The surface this binder covers on the Holliday junction resolvase RecU, from Clostridiaceae, is a patch of strands bearing aromatic and aliphatic side chains, bordered by helices and loops that carry several charges. The minibinder lays two helices across it. Every structure and outcome here is computed rather than measured, so real binding may differ.

Target sequence: MAKNQGKRFEEDFKSSMPDYCWAYRLRDSAGTWQGGENTRFTPSNICDFIVLANKNMYLLELKTIEGTSLPFSCIRENQVKELSKIDKSNIKPVFVINFRKRERTYMVAAKKVKEFIDKAERKSIPIAWCKENGIEIEGIKKRTRFRYKLDGVLL

Starting binder: MTKEQEKTLEEILRDTSYAVIDLPLLVADSKGDKEAYRRLQDALEKLMEVNFTLSEIYKEARN

Co-folded model of the target and the binder:
Amino acid sequence: MAKNQGKRFEEDFKSSMPDYCWAYRLRDSAGTWQGGENTRFTPSNICDFIVLANKNMYLLELKTIEGTSLPFSCIRENQVKELSKIDKSNIKPVFVINFRKRERTYMVAAKKVKEFIDKAERKSIPIAWCKENGIEIEGIKKRTRFRYKLDGVLL
Amino acid sequence: MTKEQEKTLEEILRDTSYAVIDLPLLVADSKGDKEAYRRLQDALEKLMEVNFTLSEIYKEARN
């Protein structure tokens, strides 16, 4: 049931991509070690999606939770570390954090997430911090699914 | 473009996506070598230009 909610968020988010974006969901790396004829060695996936927008490439990691704080246990330490290394102005490594019951969604730079984790006395990222440090992505409920307003957010 | 050509272009974009991920990480790891860093940044810029161009062609073909 919780896994099913994660797939719903990813589907709604991907289907909300503006026409000017090309979005690709990265493959799970589980099959890359099989050693078959068509093997591509890939470490663990660094993010969920690549999006080529008009000016920027986005490396998106999507998280969805019922509560009002994202536990650090939901964030792979190596993932946030590697994403935070990237220092090219038109490559945007970000976390997209969806608070399901509050129906709020925020895009936050991976560097800000890493800085928070490194300095935090708590073990989670509260929604209030996301409001102060990220960009809110408007979600519009259409019957039982959401449409996210990504125009002007993915540039 | 034909539907076959669109599939081929989509496969090219999918195949190069991992280079688009890996190259920025290599650039970051090369900061201690000034010349390598400069050359890898240039290569990354060119790779992104190619990928943006291909994605524009793909998006226009699907409209």
């Amino acid at each position: 049931m919780a896994k099913n909610q994660g797939k719903r968020f990813e589907e709604d988010f991907k289907s909300s991509m503006p026409d000017y974006c090309w979005a690709y969901r990265l493959r799970d790396s589980a099959g890359t070690w099989q050693g078959g004829e068509n093997t591509r060695f890939t470490p663990s996936n660094i993010c969920d999606f690549i999006v080529l927008a008009n000016k920027n490439m986005y490396l998106l990691e999507l998280k969805t939770i019922e509560g009002t704080s994202l536990p650090f246990s939901c964030i792979r330490e190596n993932q946030v570390k590697e994403l935070s290394k990237i220092d090219k102005s038109n490559i945007k490594p970000v976390f997209v954090i969806n608070f399901r019951k509050r129906e709020r969604t925020y895009m936050v730079a991976a560097k800000k997430v890493k800085e928070f984790i490194d300095k935090a006395e708590r073990k989670s990222i509260p929604i209030a911090w996301c409001k102060e440090n990220g960009i809110e992505i408007e979600g519009i409920k259409k019957r039982t699914r959401f449409r996210y307003k990504l125009d002007g957010v993915l540039l | 473009m034909t539907k076959e050509q669109e599939k081929t272009l989509e496969e090219i974009l999918r195949d190069t996506s991992y280079a688009v991920i890996d190259l920025p990480l290599l650039v970051a790891d090369s900061k201690g070598d000034k010349e390598a860093y400069r050359r890898l940044q240039d290569a990354l810029e060119k790779l992104m230009e190619v990928n943006f161009t291909l994605s524009e062609i793909y998006k226009e073909a699907r409209n």

Each mutant carries edits to the baseline, the best binder so far, which is initially the starting sequence.

Does the Val20Ile+Phe52Asp mutant enhance binding to the target?

Prediction: No, it greatly reduces binding. In the baseline, Val20 rests on target Met57, and Phe52 lies against target Leu52, Lys55, Asn56 and Met57. The mutant cannot be placed reliably. A carboxylate is probably a poor substitute for a ring beside leucine and methionine, though the two edits are not tested apart.

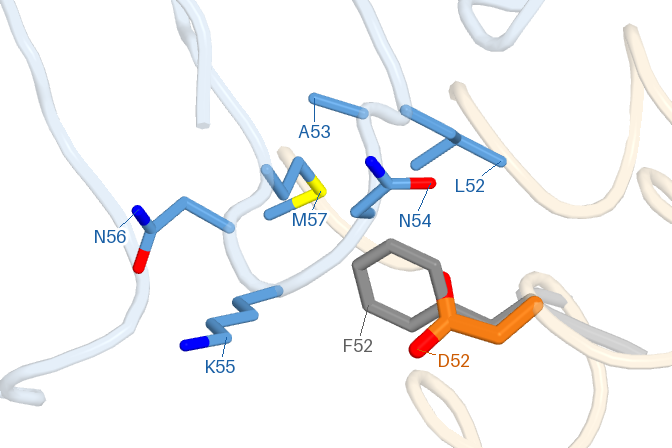
Phe52Asp laid onto the baseline pose, with the old side chain gray, the new one orange, and target residues, including Leu52 and Met57, blue. Throughout, dashed lines are the polar contacts of just the one model drawn; the discussion ignores those that don't recur across predictions.

So if I introduce Tyr18Phe+Lys59Val, does binding go down?

Prediction: No, it goes up sharply, and this becomes the baseline. Without its hydroxyl, ring 18 keeps target Leu26 and trades Thr42 for Pro43 and Ile50. Val59 gives up lysine's hydrogen bond to the backbone of target Tyr20, but stays against that residue and exchanges Cys21 for Trp22. The binder shifts, and its Arg62 bonds to the backbone of target Asp19. Both edits plausibly suit these nonpolar surroundings better.

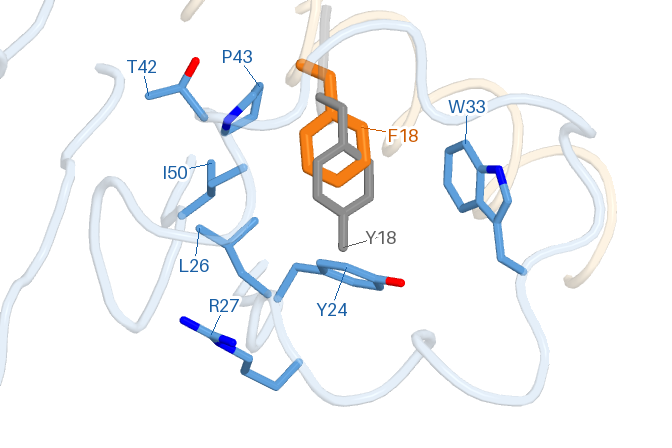
Tyr18Phe beside target Leu26, Thr42, Pro43 and Ile50.

Judge the Leu13Val+Glu45Asp mutant: does binding to the target drop?

Prediction: No, it climbs, and both edits are carried forward. Each side chain loses a carbon and keeps its partner: residue 13 still touches target Trp22, and residue 45 still forms a salt bridge with target Lys88. These unchanged contacts do not explain the gain.

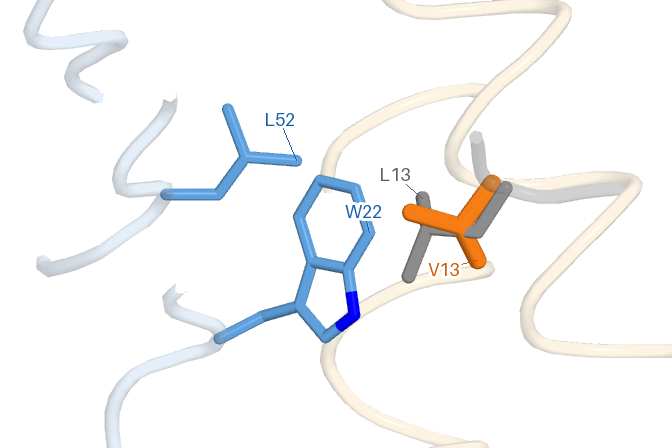
Leu13Val with target Trp22 and Leu52.

Does Ser17Trp+Phe18Met strengthen binding?

Prediction: No, it weakens it severely, leaving no dependable pose. In the baseline, little Ser17 sits against target Ile50, while Phe18 spans target Leu26, Trp33, Pro43 and Ile50. Tryptophan may be too bulky for the serine's place, and flexible methionine may not cover what the ring does.

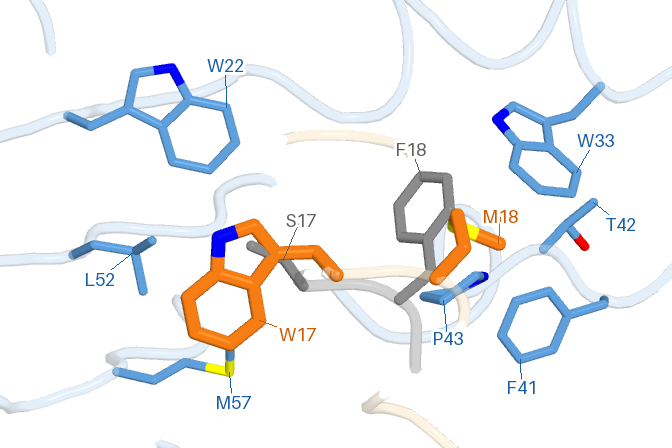
Ser17Trp and Phe18Met overlaid on the baseline pose, near target Trp22, Trp33 and Pro43.

If I introduce Val20Ile+Asp22Gly+Arg62Met, does binding go down?

Prediction: Yes, it drops steeply. Ile20 still meets target Met57, and Gly22 only grazes target Pro43, where aspartate has no lasting partner. Met62 loses arginine's hydrogen bonds to the backbone of target Asp19 and Cys21. That loss could be responsible, as could glycine loosening the helix or the extra bulk at 20.

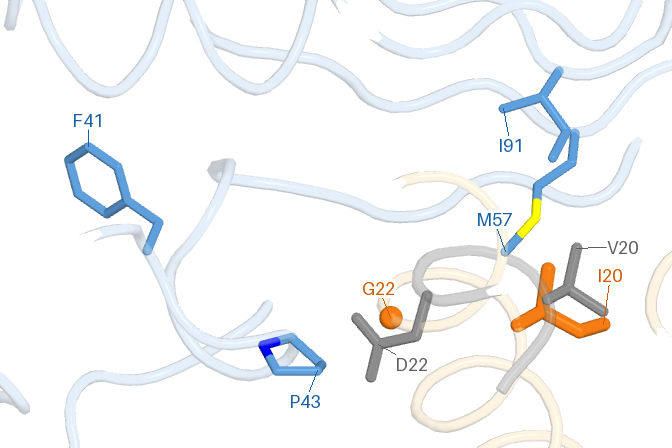
Val20Ile and Asp22Gly with target Pro43 and Met57.

Judge Glu10Asp+Phe18Val+Leu44Ile: does binding drop?

Prediction: Yes, by a wide margin. Asp10 keeps the hydrogen bond to target Trp22 but no longer lies against that ring or Tyr24, and residue 44 stays on target Lys88. Val18 loses all the steady contacts of phenylalanine, making its short reach the likeliest cause.

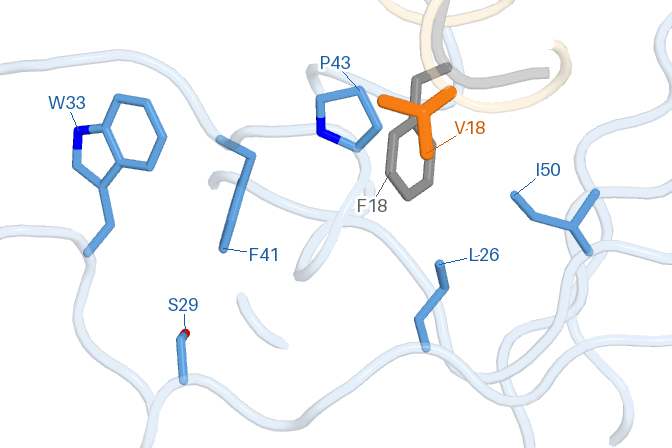
Phe18Val with target Leu26, Trp33, Pro43 and Ile50.

Does the Ser17Thr+Asn63Met mutant enhance binding?

Prediction: No, binding is essentially unaltered, and the baseline stays. Threonine keeps target Ile50 and, one methyl larger, also reaches Trp22. Met63 leans on target Asp19 instead of bonding to its backbone. Elsewhere, binder Glu10 lets go of target Trp22, so gains and losses may cancel.

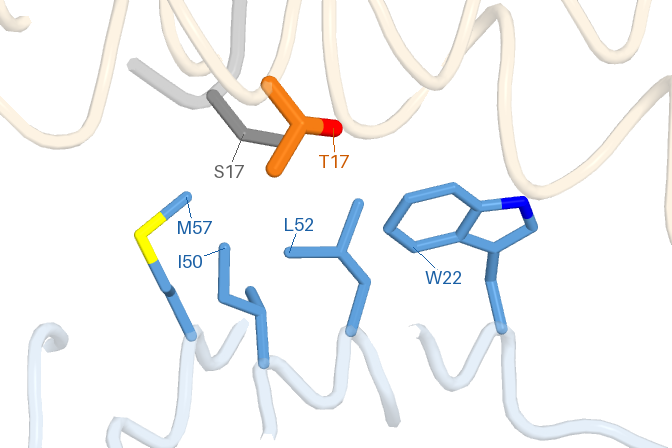
Ser17Thr near target Trp22 and Ile50.

So if I make Glu10Ile+Asp15Val+Asn63Tyr, does binding fall?

Prediction: Yes, it falls a long way. Ile10 touches target Trp22 but cannot accept its hydrogen bond, and Val15 loses a faint contact with target Trp33. Tyr63 merely brushes target Asp19 and Tyr20, without asparagine's backbone bond. Binder Ser17 and Phe18 also come off target Ile50, suggesting that the damage extends to the central packing.

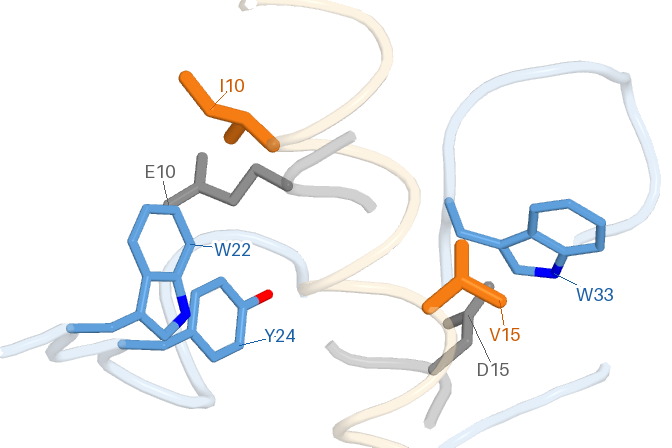
Glu10Ile and Asp15Val with target Trp22, Tyr24 and Trp33.

Consider Glu10Asn+Met48Leu: does binding to the target drop?

Prediction: No, it holds steady, and neither edit is kept. Asparagine preserves the hydrogen bond to target Trp22, which evidently needs no charge, though glutamate's packing on Trp22 and Tyr24 goes. Leu48 retains target Lys88 and Ile91 while losing Asn90, apparently an adequate nonpolar stand-in for methionine.

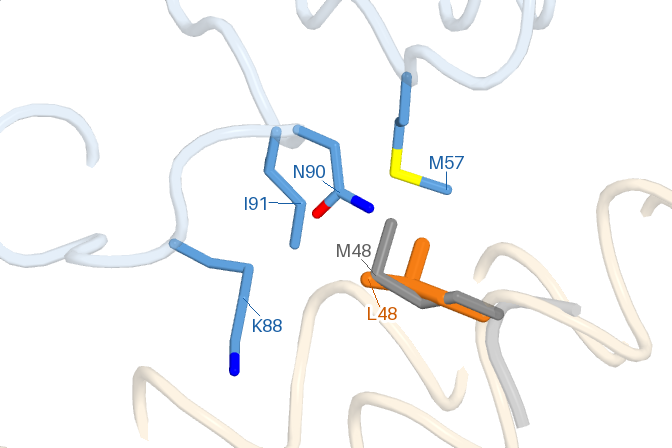
Met48Leu beside target Lys88, Asn90 and Ile91.

Does Arg14Glu+Phe18Asp improve binding?

Prediction: No, it reduces binding drastically, and no trustworthy complex emerges. Baseline Arg14 lies along target Trp22 and Tyr24, and Phe18 occupies the hydrophobic patch around target Leu26 and Ile50. Burying aspartate there would mean stripping water from a charge, a likely penalty, and the new acids may also repel each other along the helix.

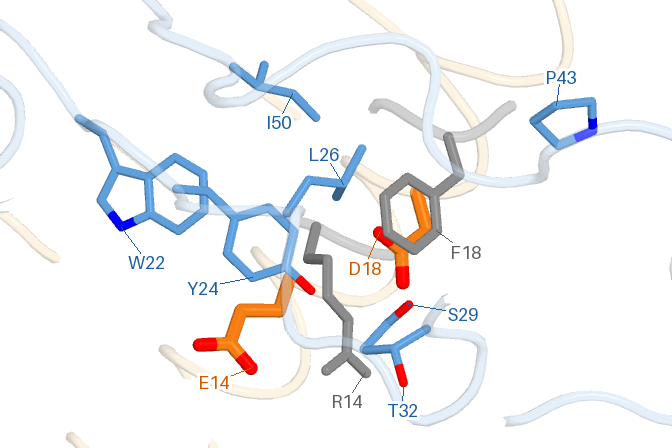
Arg14Glu and Phe18Asp with target Trp22, Tyr24, Leu26 and Ile50.

If I introduce Glu10Asn+Lys31Ala+Met48Leu, does binding go down?

Prediction: No, it stays about level, leaving the baseline in place. Asn10 again bonds to target Trp22, while Leu48 keeps only target Ile91. The addition to the earlier pair is Lys31Ala, in the binder's loop. Neither lysine nor alanine has a steady partner in this comparison, which fits the lack of effect.

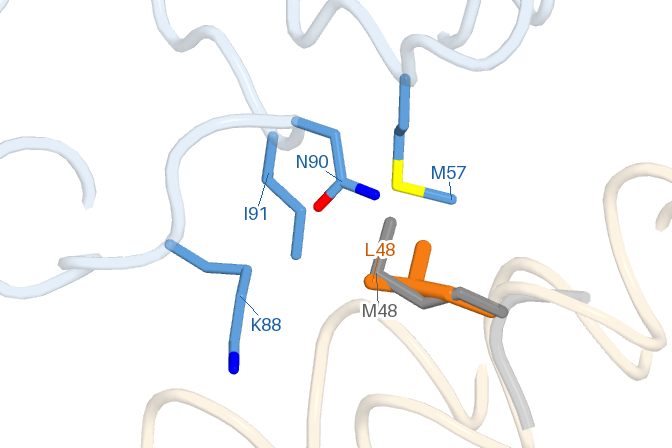
Met48Leu with target Met57, Lys88, Asn90 and Ile91.

Judge the Arg14Lys+Val20Thr mutant: does binding drop?

Prediction: No, it holds steady, and the baseline stands. Lys14 lies along target Trp22 and Tyr24 as arginine does, and Thr20 stays on target Met57. Lysine is also long and positive, and threonine has nearly valine's shape, which probably explains the tolerance.

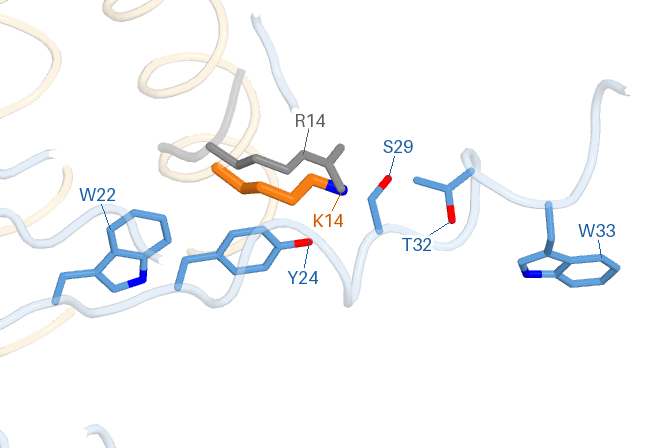
Arg14Lys beside target Trp22 and Tyr24.

Does Asp15Val+Asp45Asn+Phe52Tyr enhance binding?

Prediction: No, it reduces binding heavily, and the pose is too uncertain to read. Baseline Asp15 only skims target Trp33, but Asp45 pairs with target Lys88, a salt bridge that neutral asparagine cannot make. Tyrosine adds a hydroxyl where Phe52 meets target Leu52, Lys55 and Asn56. Any of these changes might contribute.

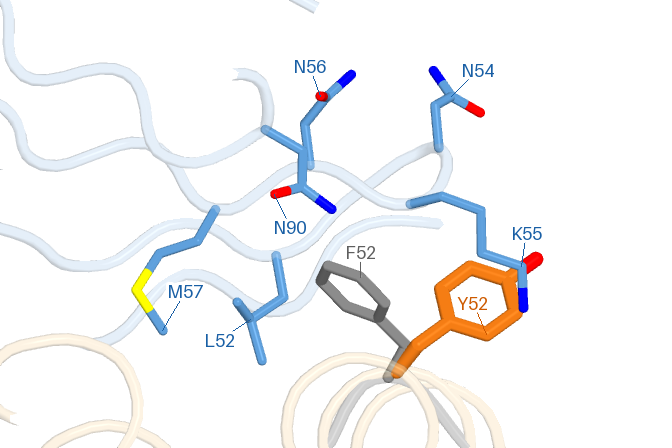
Phe52Tyr superimposed on the baseline pose, beside target Leu52, Lys55 and Asn56.

So if I introduce Ser17Gln+Ala19Lys+Ile21Leu, does binding go down?

Prediction: Yes, it drops sharply, with no reliable placement. Ala19 has no regular partner in the baseline, whereas Ser17 touches target Ile50, and Ile21 nestles among target Pro43, Ile46, Ile50, Met57 and Leu59. A longer polar side chain at 17 or different branching at 21 could spoil that fit, although the added lysine cannot be excluded.

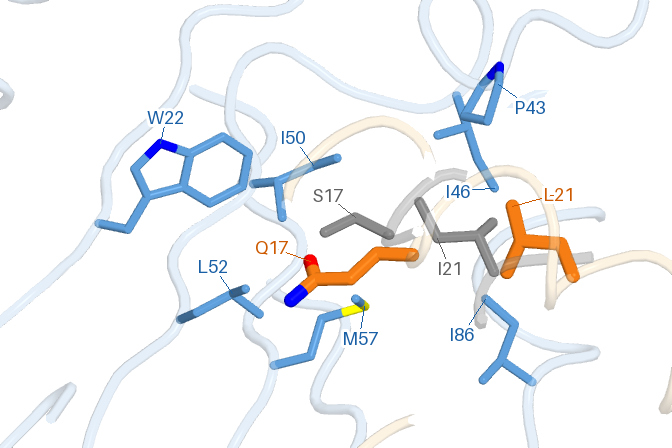
Ser17Gln and Ile21Leu laid onto the baseline pose, near target Pro43, Ile46, Ile50 and Met57.

Judge Glu10Asp+Arg14Ser: does binding to the target drop?

Prediction: No, it barely moves, and the baseline is retained. Asp10 packs less than glutamate but still bonds to target Trp22, and even serine at 14 touches target Trp22 and Tyr24. Arginine's length and charge seem dispensable. This also points away from Glu10Asp as the cause of the earlier loss alongside Phe18Val.

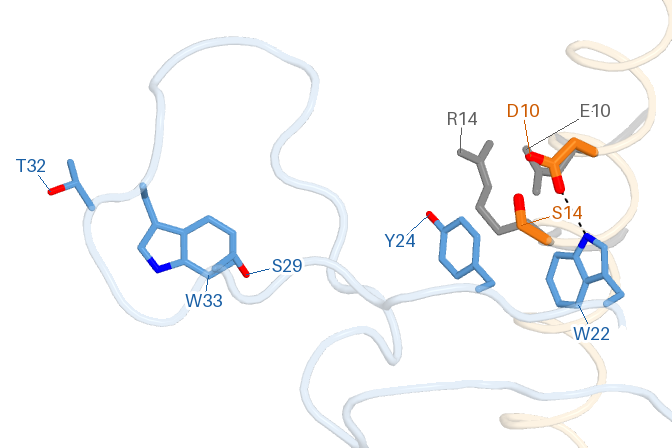
Glu10Asp and Arg14Ser with target Trp22 and Tyr24.

Does the Asn51Asp+Glu56Asp mutant enhance binding?

Prediction: No, it greatly reduces binding. Residue 51 only brushes target Leu52 and Met57 before and after, and residue 56 has no lasting partner either way. The binder shifts, and its Glu10 loses the hydrogen bond to target Trp22. A new charge near nonpolar side chains may be costly, but the local contacts do not explain so large a loss.

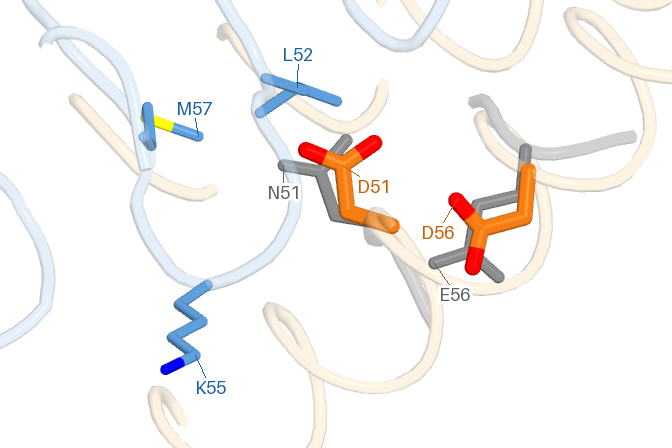
Asn51Asp and Glu56Asp near target Leu52, Lys55 and Met57.

If I introduce Arg14Gln+Phe18Leu+Leu25Phe, does binding go down?

Prediction: No, it holds steady, and none of the edits is kept. Gln14 stays on target Trp22 and Tyr24. Leu18 retains only target Pro43, while Phe25 trades target Lys85 for Ile46, Glu82 and Ile86. The larger side chain at 25 may make up for the smaller one at 18.

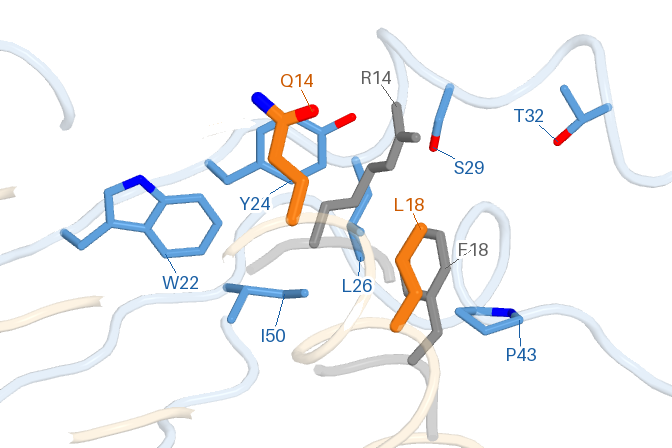
Arg14Gln and Phe18Leu with target Trp22, Tyr24, Leu26 and Pro43.

Judge the Ile21Met+Pro24Ala+Gln41Asp mutant: does binding drop?

Prediction: No, it climbs, and all three edits join the baseline. Met21 keeps target Ile50 and Leu59 but leaves Pro43, Ile46 and Met57. Ala24 rests on target Ile86 as proline does, and should suit a helix better. Asp41 makes a salt bridge with target Lys88, where glutamine has no steady contact. The new bridge and a more regular helix are plausible causes, but no edit is tested alone.

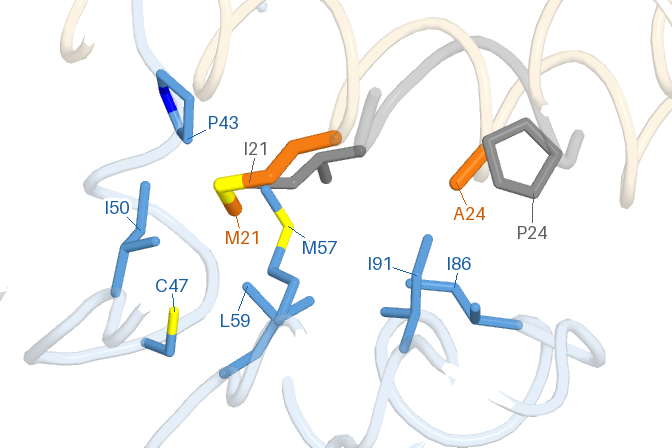
Ile21Met and Pro24Ala with target Ile50, Leu59 and Ile86.

That mutant is the best overall, predicted to bind far better than the start. It carries Leu13Val+Tyr18Phe+Ile21Met+Pro24Ala+Gln41Asp+Glu45Asp+Lys59Val.

Final binder: MTKEQEKTLEEIVRDTSFAVMDLALLVADSKGDKEAYRRLDDALDKLMEVNFTLSEIYVEARN

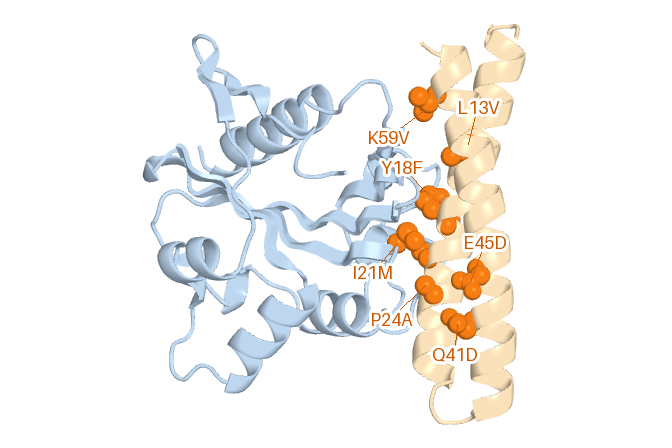
The final complex, with the target pale blue, the binder pale orange, and side chains that differ from the start as orange spheres.

What, then, does this target want? The predictions favor a nonpolar center on the binder's first helix: phenylalanine at 18 over target Leu26, Pro43 and Ile50, methionine or isoleucine at 21 against target Ile50 and Leu59, and small side chains at 17 and 20. On the second helix, they favor methionine or leucine at 48 on target Ile91, phenylalanine at 52 on target Leu52, and valine at 59 beside target Tyr20 and Trp22.

Around the rim, they favor a hydrogen bond acceptor at 10 for target Trp22, acids at 41 and 45 for target Lys88, and arginine at 62 for the backbone of target Asp19 and Cys21. Binder position 14 accepts several polar residues. The predictions disfavor mutants with bulk at 17, valine at 18, isoleucine at 20, tyrosine at 52, or aspartate at 18, 51 or 52, though each of these warnings is inferred from edits made in combination.